# Reshaping a nanobody against gramicidin synthase subunit B

An arginine projects from a helix, with a phenylalanine one turn behind it and a glutamate one turn ahead. This patch belongs to our target, a sequence from linear gramicidin synthase subunit B of Actinomycetes. Our binder is a 124-residue nanobody.

Target: MIRGPAWFRRRRLERELTEVWCAVLRRERIGRTDRFADLGGDSIAAVRIVNALADRLGTDLSVRVLLETQTVAGMAERVLAPGDGEAGP

Starting nanobody: QVQLVESGGGSVQAGGSLRLSCAASGSISEDYSMAWFRQAPGKGREGVAVIQYVPKYADAVKGRFTISQDNAKNTLYLQMNSLKPEDTAMYYCAAKEGPSNYKALFQASGMDYWGQGTQVTVSS

Predicted complex (target, then binder):
Amino acid sequence: MIRGPAWFRRRRLERELTEVWCAVLRRERIGRTDRFADLGGDSIAAVRIVNALADRLGTDLSVRVLLETQTVAGMAERVLAPGDGEAGP
Amino acid sequence: QVQLVESGGGSVQAGGSLRLSCAASGSISEDYSMAWFRQAPGKGREGVAVIQYVPKYADAVKGRFTISQDNAKNTLYLQMNSLKPEDTAMYYCAAKEGPSNYKALFQASGMDYWGQGTQVTVSS
Repeated sequence: MIRGPAWFRRRRLERELTEVWCAVLRRERIGRTDRFADLGGDSIAAVRIVNALADRLGTDLSVRVLLETQTVAGMAERVLAPGDGEAGP
Repeated sequence: QVQLVESGGGSVQAGGSLRLSCAASGSISEDYSMAWFRQAPGKGREGVAVIQYVPKYADAVKGRFTISQDNAKNTLYLQMNSLKPEDTAMYYCAAKEGPSNYKALFQASGMDYWGQGTQVTVSS
């Protein structure tokens, strides 16, 4: 099966993003709209998250994208959006 | 519980294009990652293109092949442009149930379901 409904794929991606954010930020739970800055995220954590996602999911997200979107939900939207994402460094 | 059927293979001259299709059917209770593999005579199956959330490609085909999906038809595609004789192989559609590290999707041992394959032959 290529995919279930679009919301199903989005939910699974958000779960994977949340797992990475929780691991890097050392939190048991992070809500899909919790803001990175409010969770104590800094530039080092942002780099670690982006690198872990590239390694696990093959995404081409940059730290800038994380800082712009601030949330798991926002990052998921950027991953699934048609068109080009920003190239990493 | 998933059946995969490839089509669209054939013979073309070097520089030509082909589009492979993979029709998926069966139970749809899980999200699947999909992949195209190929196997040249006397060689193992190698991952060519995979898609979980974003497309990823083997180095040998980057810029020439494009993996895509049509969710309404449960169909996976591989657009193959600028074909070379070394692309000659049996091409297989494959699927992995559940989440996985995307690099594992390039390994044949990581796949749960396989199609029967479609032959692509590229002459010089």

All structures and outcomes here are computed by a structure prediction model, not measured. Residues are numbered sequentially along each chain, without an antibody scheme. Every substitution is in the nanobody, and each mutant is built on and compared with the working design, the best so far, which changes only where stated.

## Pro99→Val/Tyr102→His

Problem: Is this mutant predicted to bind more tightly or more loosely than the starting design?

Solution: Far more loosely. In CDR3, Pro99 originally rests against target Arg12, while Tyr102 lies on target Leu57 and Gly58 and forms a main-chain hydrogen bond with Arg56. The mutant cannot be placed reliably. Losing proline's rigidity or tyrosine's larger ring could be responsible.

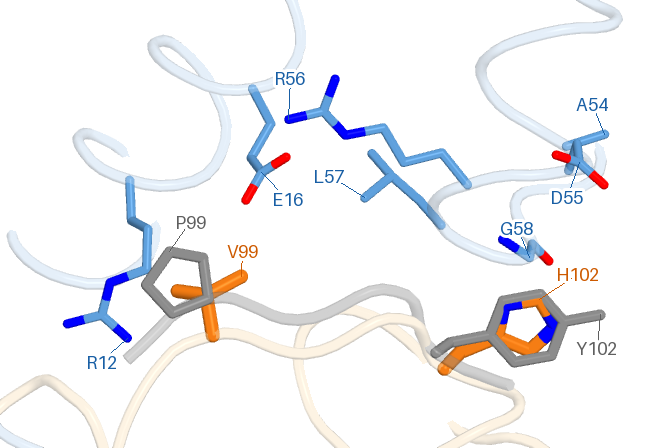
Pro99→Val/Tyr102→His near target Arg12 and Arg56 to Gly58, with old side chains gray, new ones orange and target residues blue. Here and below, any dashes link polar atoms that lie close in one sampled model; the text goes by what most predictions agree on, which may be fewer bonds.

## Tyr53→Leu

Problem: Tighter or looser predicted binding after Tyr53→Leu?

Solution: Looser. Tyr53 in CDR2 nestles among target Arg12, Leu13, Glu16 and Leu57 and hydrogen-bonds to Glu16. With leucine, the model finds no convincing arrangement. This partly greasy, partly charged surface probably suits a broad ring with a polar tip.

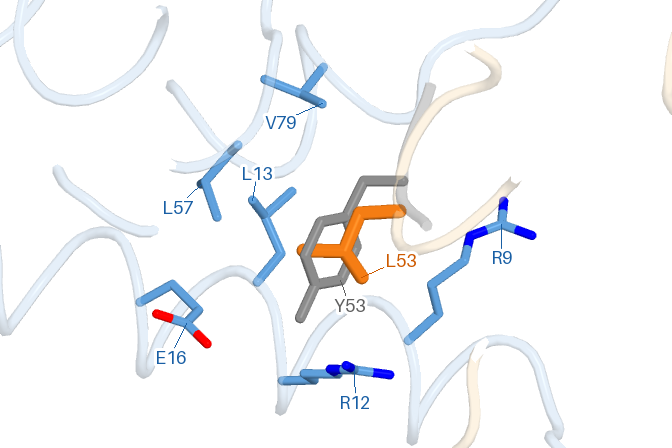
Tyr53→Leu beside target Arg12, Leu13, Glu16 and Leu57.

## Ile28→Trp

Problem: Does Ile28→Trp make a better or a worse predicted binder?

Solution: Neither; it stays comparable. Ile28 in CDR1 only grazes target Arg3, and tryptophan finds no lasting partner. Extra bulk seems to offer little at this edge.

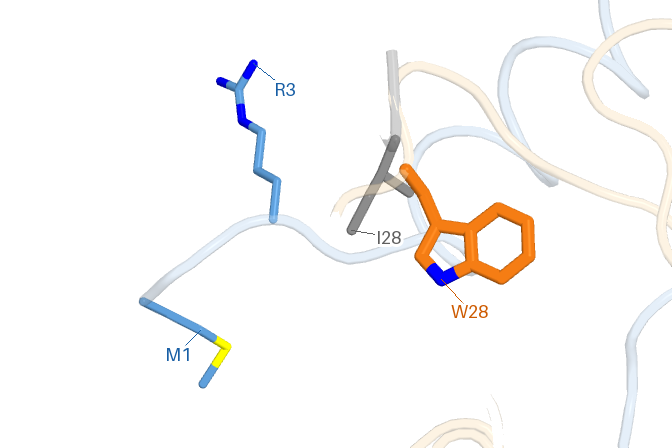
Ile28→Trp near target Met1 and Arg3.

## Glu30→Asp/Ser33→Pro

Problem: Is this CDR1 pair positive, negative or null for predicted affinity?

Solution: Positive, most likely, and it becomes the working design. Glu30 brushes target Phe8, whereas Asp30 brushes Gly4, Phe8 and Arg12. Position 33 has no consistent contact either way, but binder Asp31 gains a salt bridge to target Arg9. A shorter acid and a stiffer backbone may settle the loop, though their contributions cannot be separated.

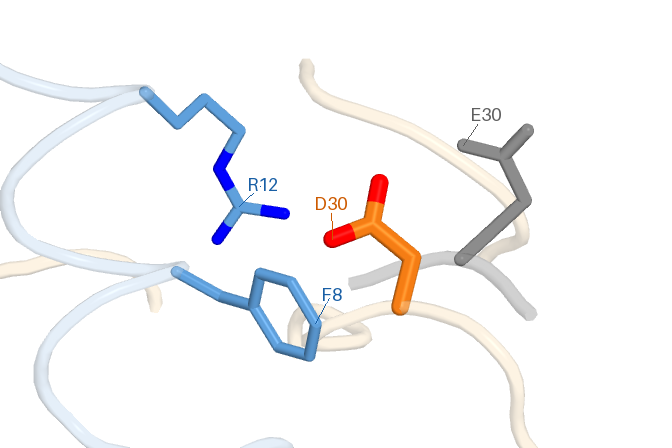
Glu30→Asp near target Phe8 and Arg12.

## Ile51→Glu

Problem: How would you describe the expected impact of Ile51→Glu on binding?

Solution: Negative, most likely. Either side chain at this CDR2 position merely skims target Arg3. Elsewhere, binder Asp31 loses its salt bridge to target Arg9, and binder Tyr102 leaves target Asp55. Isoleucine may support the loops in a way a charged residue cannot.

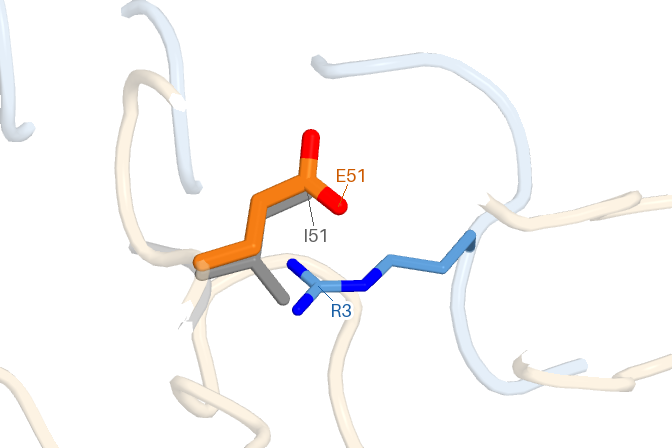
Ile51→Glu near target Arg3.

## Asp31→Lys/Tyr102→Trp

Problem: Relative to the working design, is this mutant a tighter or a looser binder in the model?

Solution: Tighter, so both substitutions are carried forward. Asp31's salt bridges to target Arg3, Arg9 and Arg12 give way to Lys31 lying against Phe8. Trp102 keeps tyrosine's contacts with target Arg56, Leu57 and Gly58 and adds a hydrogen bond to the Ala54 backbone.

The nanobody shifts: its Asp30 now meets target Ala6 and hydrogen-bonds to the backbone of Trp7 and Phe8, while its Ile28 leaves target Met1 and its Lys103 releases target Asp55. The new fit apparently outweighs the lost charge pairs, but neither substitution can claim sole credit.

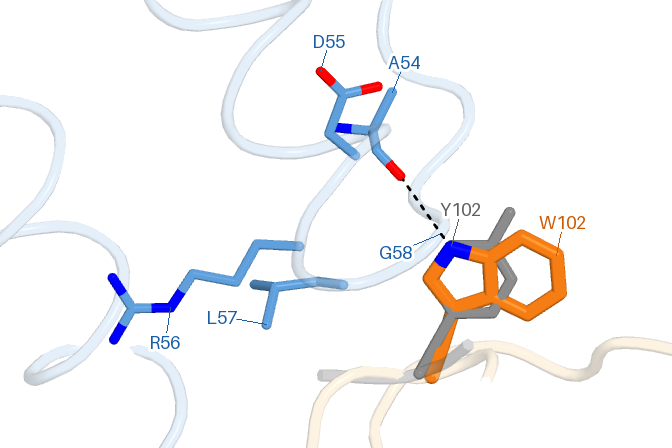
Tyr102→Trp along target Ala54 to Gly58.

## Gln52→Lys/Trp102→Leu

Problem: Tighter or looser predicted binding after these two substitutions?

Solution: Much looser. Gln52 in CDR2 lightly touches target Arg9, Arg12, Glu16 and Leu57, and Trp102 covers Leu57 and Gly58. The mutant has no dependable placement. Lysine may be repelled by the arginines, and leucine lacks both tryptophan's flat face and its ring NH.

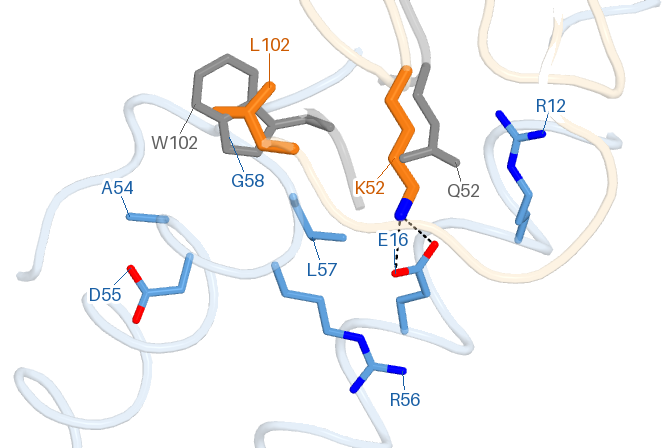
Gln52→Lys/Trp102→Leu near target Arg12, Glu16 and Ala54 to Gly58.

## Asn101→Asp/Trp102→Tyr

Problem: Does this CDR3 pair make a better or a worse predicted binder?

Solution: A far worse one. Asp101 trades asparagine's hydrogen bond to the target Asp55 backbone for a salt bridge with Arg56, and Tyr102 lacks tryptophan's bond to Ala54. The nanobody moves, bringing its Ala24 and Met34 against the target's N-terminus and stripping Asp30 of its hold on target Ala6 to Phe8. A new salt bridge evidently need not improve the whole interface.

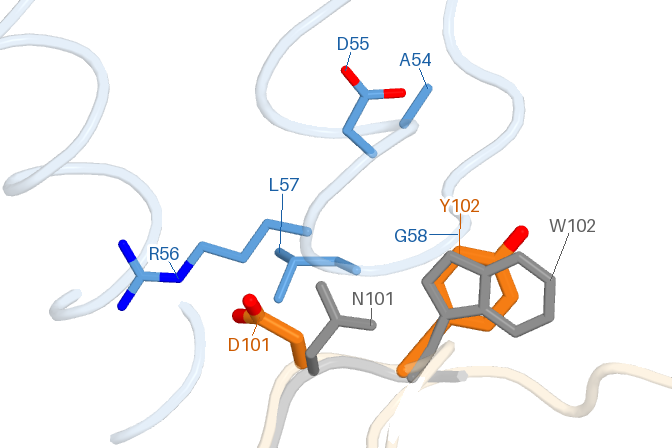
Asn101→Asp/Trp102→Tyr along target Ala54 to Gly58.

## Tyr53→Ser/Ser100→Asp

Problem: Is this pair positive, negative or null for predicted affinity?

Solution: Strongly negative, most likely. Tyr53 now also reaches target Arg9 and hydrogen-bonds to both Arg12 and Glu16, whereas Ser100 in CDR3 hardly meets Arg56. No trustworthy complex emerges for the mutant. Serine is probably too short to replace the ring, although Asp100 may contribute.

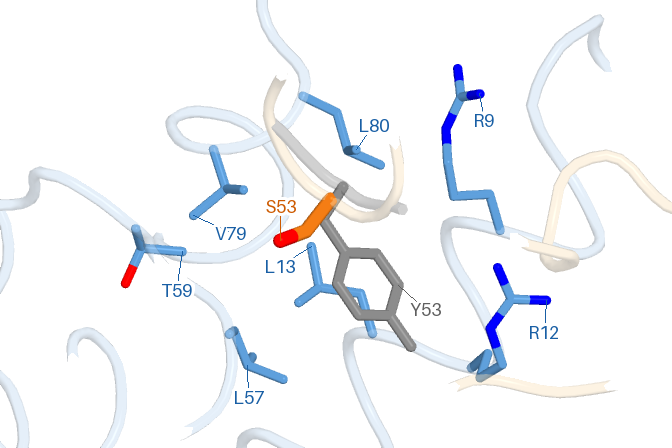
Tyr53→Ser, laid onto the earlier design's pose, near target Arg9, Arg12, Leu13 and Leu57.

## Gln52→Asn

Problem: What impact on binding would you expect from Gln52→Asn?

Solution: Negligible, most likely. Glutamine's glancing contacts become hydrogen bonds to target Arg12 and, through the binder backbone, Arg9. Binder Pro99 meanwhile loses its packing against Arg12, so gain and loss may cancel. Gln52 stays.

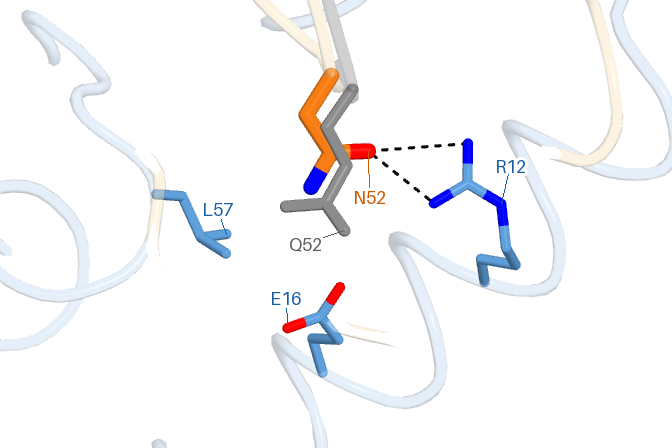
Gln52→Asn near target Arg12, Glu16 and Leu57.

## Tyr32→Glu/Val54→Thr

Problem: Relative to the working design, is this mutant predicted to be tighter or looser?

Solution: Far looser. Tyr32 in CDR1 only grazes target Arg12, and Val54 in CDR2 sits against Thr59. The model cannot position the mutant with confidence. Both substitutions make largely hydrophobic side chains more polar, and either could be costly.

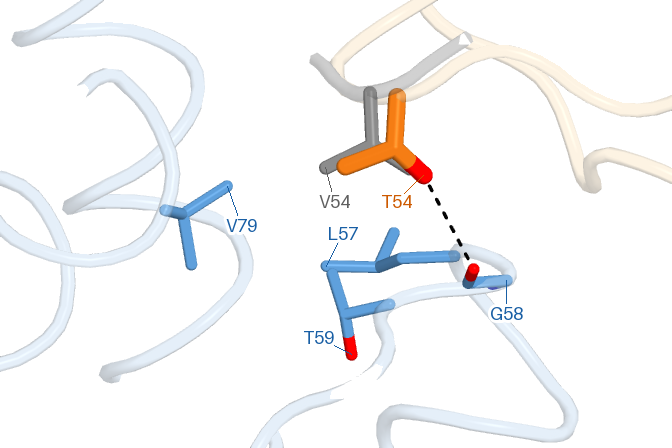
Val54→Thr near target Leu57, Gly58, Thr59 and Val79.

## Val54→Thr

Problem: Tighter or looser predicted binding after Val54→Thr alone?

Solution: Looser. Threonine gives up the packing on target Thr59 and just brushes Gly58 and Val79, although the backbones of binder Ser29 and Gln52 gain hydrogen bonds to target Arg9. Valine's methyl seems to fit here better than a hydroxyl. The larger drop in the preceding pair suggests that Tyr32→Glu adds a cost of its own.

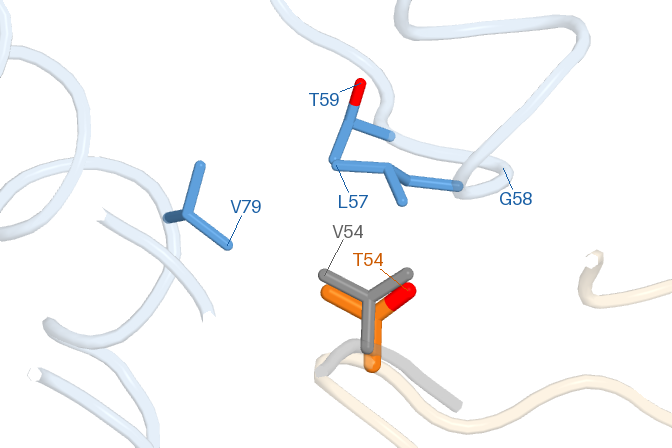
Val54→Thr beside target Gly58, Thr59 and Val79.

## Asn101→Arg

Problem: Does Asn101→Arg make a better or a worse predicted binder?

Solution: A better one, and it becomes the working design. Where asparagine bonds to the target Asp55 backbone, arginine forms a salt bridge with its carboxylate and lies against Arg56. The backbones of binder Ser29 and Gln52 also gain bonds to target Arg9. The long, basic side chain plausibly restores the kind of charge pair that binder Lys103 once supplied.

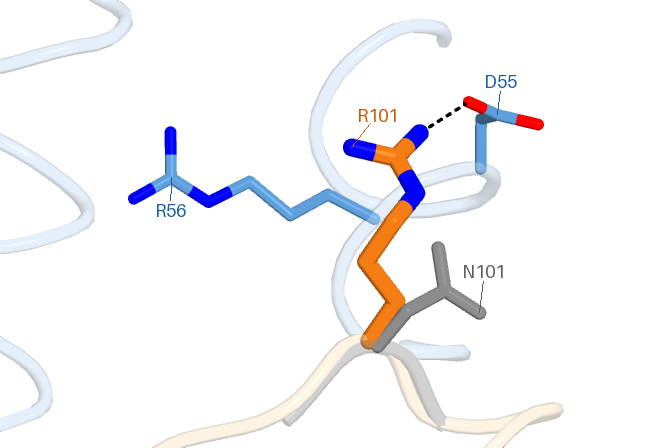
Asn101→Arg beside target Asp55 and Arg56.

## Tyr53→Phe/Val54→Leu

Problem: Is this CDR2 pair positive, negative or null for predicted affinity?

Solution: Negative, most likely. Phenylalanine keeps the ring's packing but loses the hydrogen bonds to target Arg12 and Glu16. Leu54 touches target Gly58 as well as Thr59, and binder Pro99 slips off Arg12. The missing hydroxyl is a reasonable suspect, though leucine's bulk may also matter.

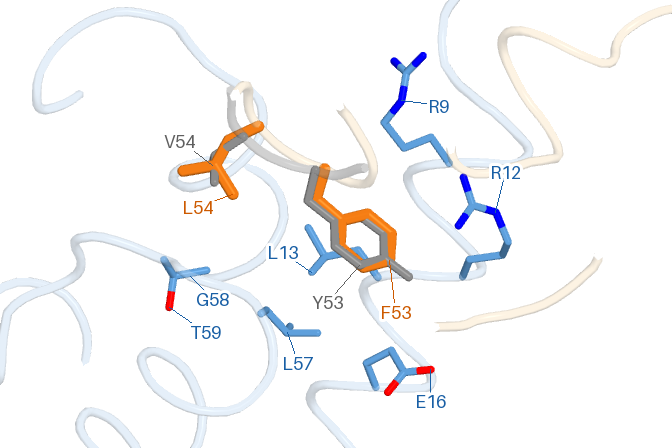
Tyr53→Phe/Val54→Leu near target Arg12, Glu16, Gly58 and Thr59.

## Tyr32→Ala/Pro33→Leu

Problem: How would you describe the expected impact of this CDR1 pair?

Solution: Strongly negative, most likely. Both positions only skim target Arg12, before and after, so their own contacts explain little. Yet the nanobody shifts, its Ser29 loses target Arg9, and its Asp30 loses Ala6 and Trp7. One or both original residues may shape the loop for their neighbors.

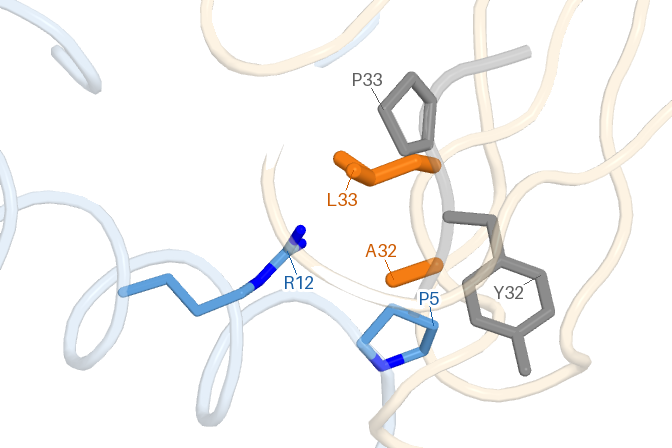
Tyr32→Ala/Pro33→Leu near target Pro5 and Arg12.

## Lys31→Asp/Tyr53→Val

Problem: Relative to the working design, is this mutant tighter or looser in the model?

Solution: Far looser. Asp31 forms a salt bridge with target Arg15 but abandons lysine's contacts with Phe8 and Arg12. Val53 retains only target Leu13 from tyrosine's broad footprint. Binder Ser29 also loses target Arg9, and Asp30 loses Ala6 and Trp7. Weakening CDR1 and CDR2 together probably accounts for the fall.

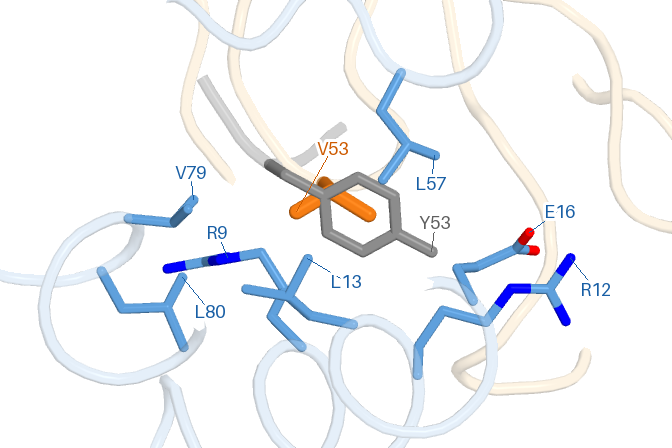
Tyr53→Val near target Arg12, Leu13, Glu16 and Leu57.

## Gln52→Asn, with Arg101 present

Problem: Tighter or looser predicted binding after Gln52→Asn in this background?

Solution: Neither, really. Asn52 keeps the backbone bond to target Arg9 and adds a bond to Arg12, as does the backbone of binder Asp30. Binder Pro99 again loses Arg12, suggesting another even exchange.

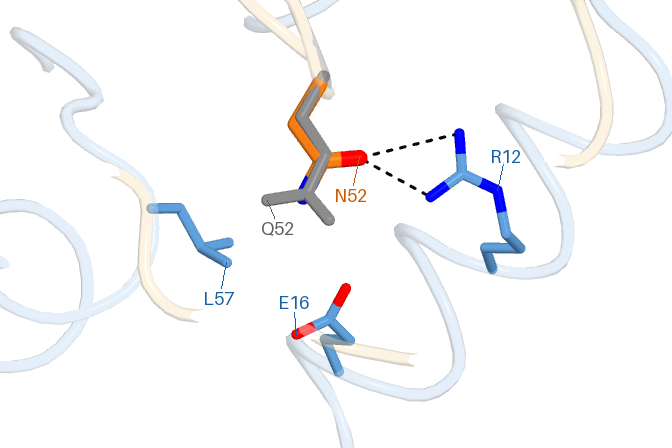
Gln52→Asn beside target Arg12, Glu16 and Leu57.

## Asp30→Tyr/Ser100→Val

Problem: Does this pair make a better or a worse predicted binder?

Solution: A worse one. Tyr30 lies against target Pro5 and Phe8 but lacks aspartate's hydrogen bonds to the backbone of Trp7, Phe8 and Arg9. Position 100 remains barely in reach of target Arg56. Binder Ser29 and Gln52 lose target Arg9, and Pro99 loses Arg12. Aspartate probably caps the exposed NH groups at the helix's start, though Val100 may share the blame.

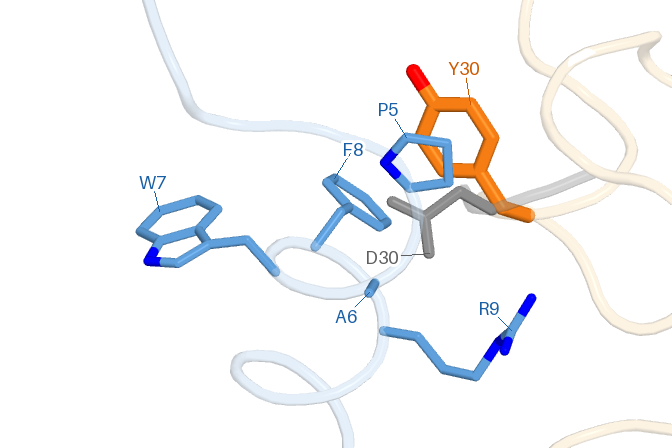
Asp30→Tyr along target Pro5 to Arg9.

## The resulting design

The best design overall carries Glu30→Asp/Asp31→Lys/Ser33→Pro/Asn101→Arg/Tyr102→Trp. It is predicted to bind far better than the starting nanobody, with moderate confidence in the modelled interface.

Final nanobody: QVQLVESGGGSVQAGGSLRLSCAASGSISDKYPMAWFRQAPGKGREGVAVIQYVPKYADAVKGRFTISQDNAKNTLYLQMNSLKPEDTAMYYCAAKEGPSRWKALFQASGMDYWGQGTQVTVSS

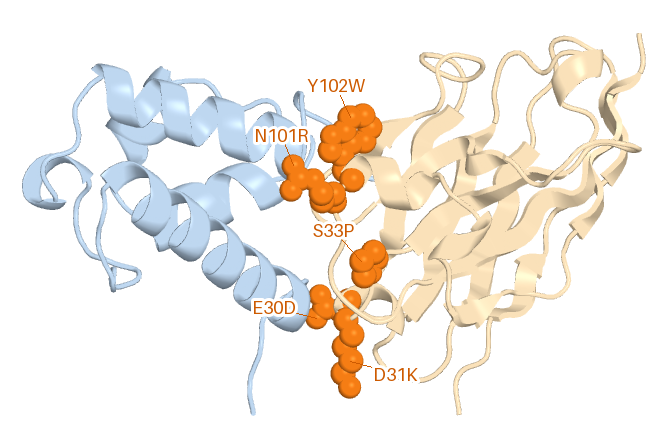
The final complex, with the target pale blue, the binder pale orange and side chains that differ from the start as orange spheres.

## What this target wants

The predictions favor three areas of contact. In CDR1, a short acid at position 30 meets the backbone of target Trp7 to Arg9, with Lys31 against Phe8 and Tyr32 and Pro33 probably supporting the loop. In CDR2, position 53 wants a hydroxyl-bearing ring that covers target Leu13 and Leu57 while bonding to Arg12 and Glu16. Beside it, a neutral amide suits position 52, and hydrophobic Ile51 and Val54 are worth keeping. In CDR3, a long basic residue at 101 pairs with target Asp55, and a large aromatic at 102 lies along Arg56 to Gly58.

The predictions discourage shrinking Tyr53, putting an acid at 51 or making position 54 polar. Paired substitutions also warn, less directly, against smaller residues at 32 and 102 and bulk at 30. Although the site is rich in arginine, an added salt bridge is no guarantee of better modelled binding, especially when CDR1 loses its hold on the start of the target helix.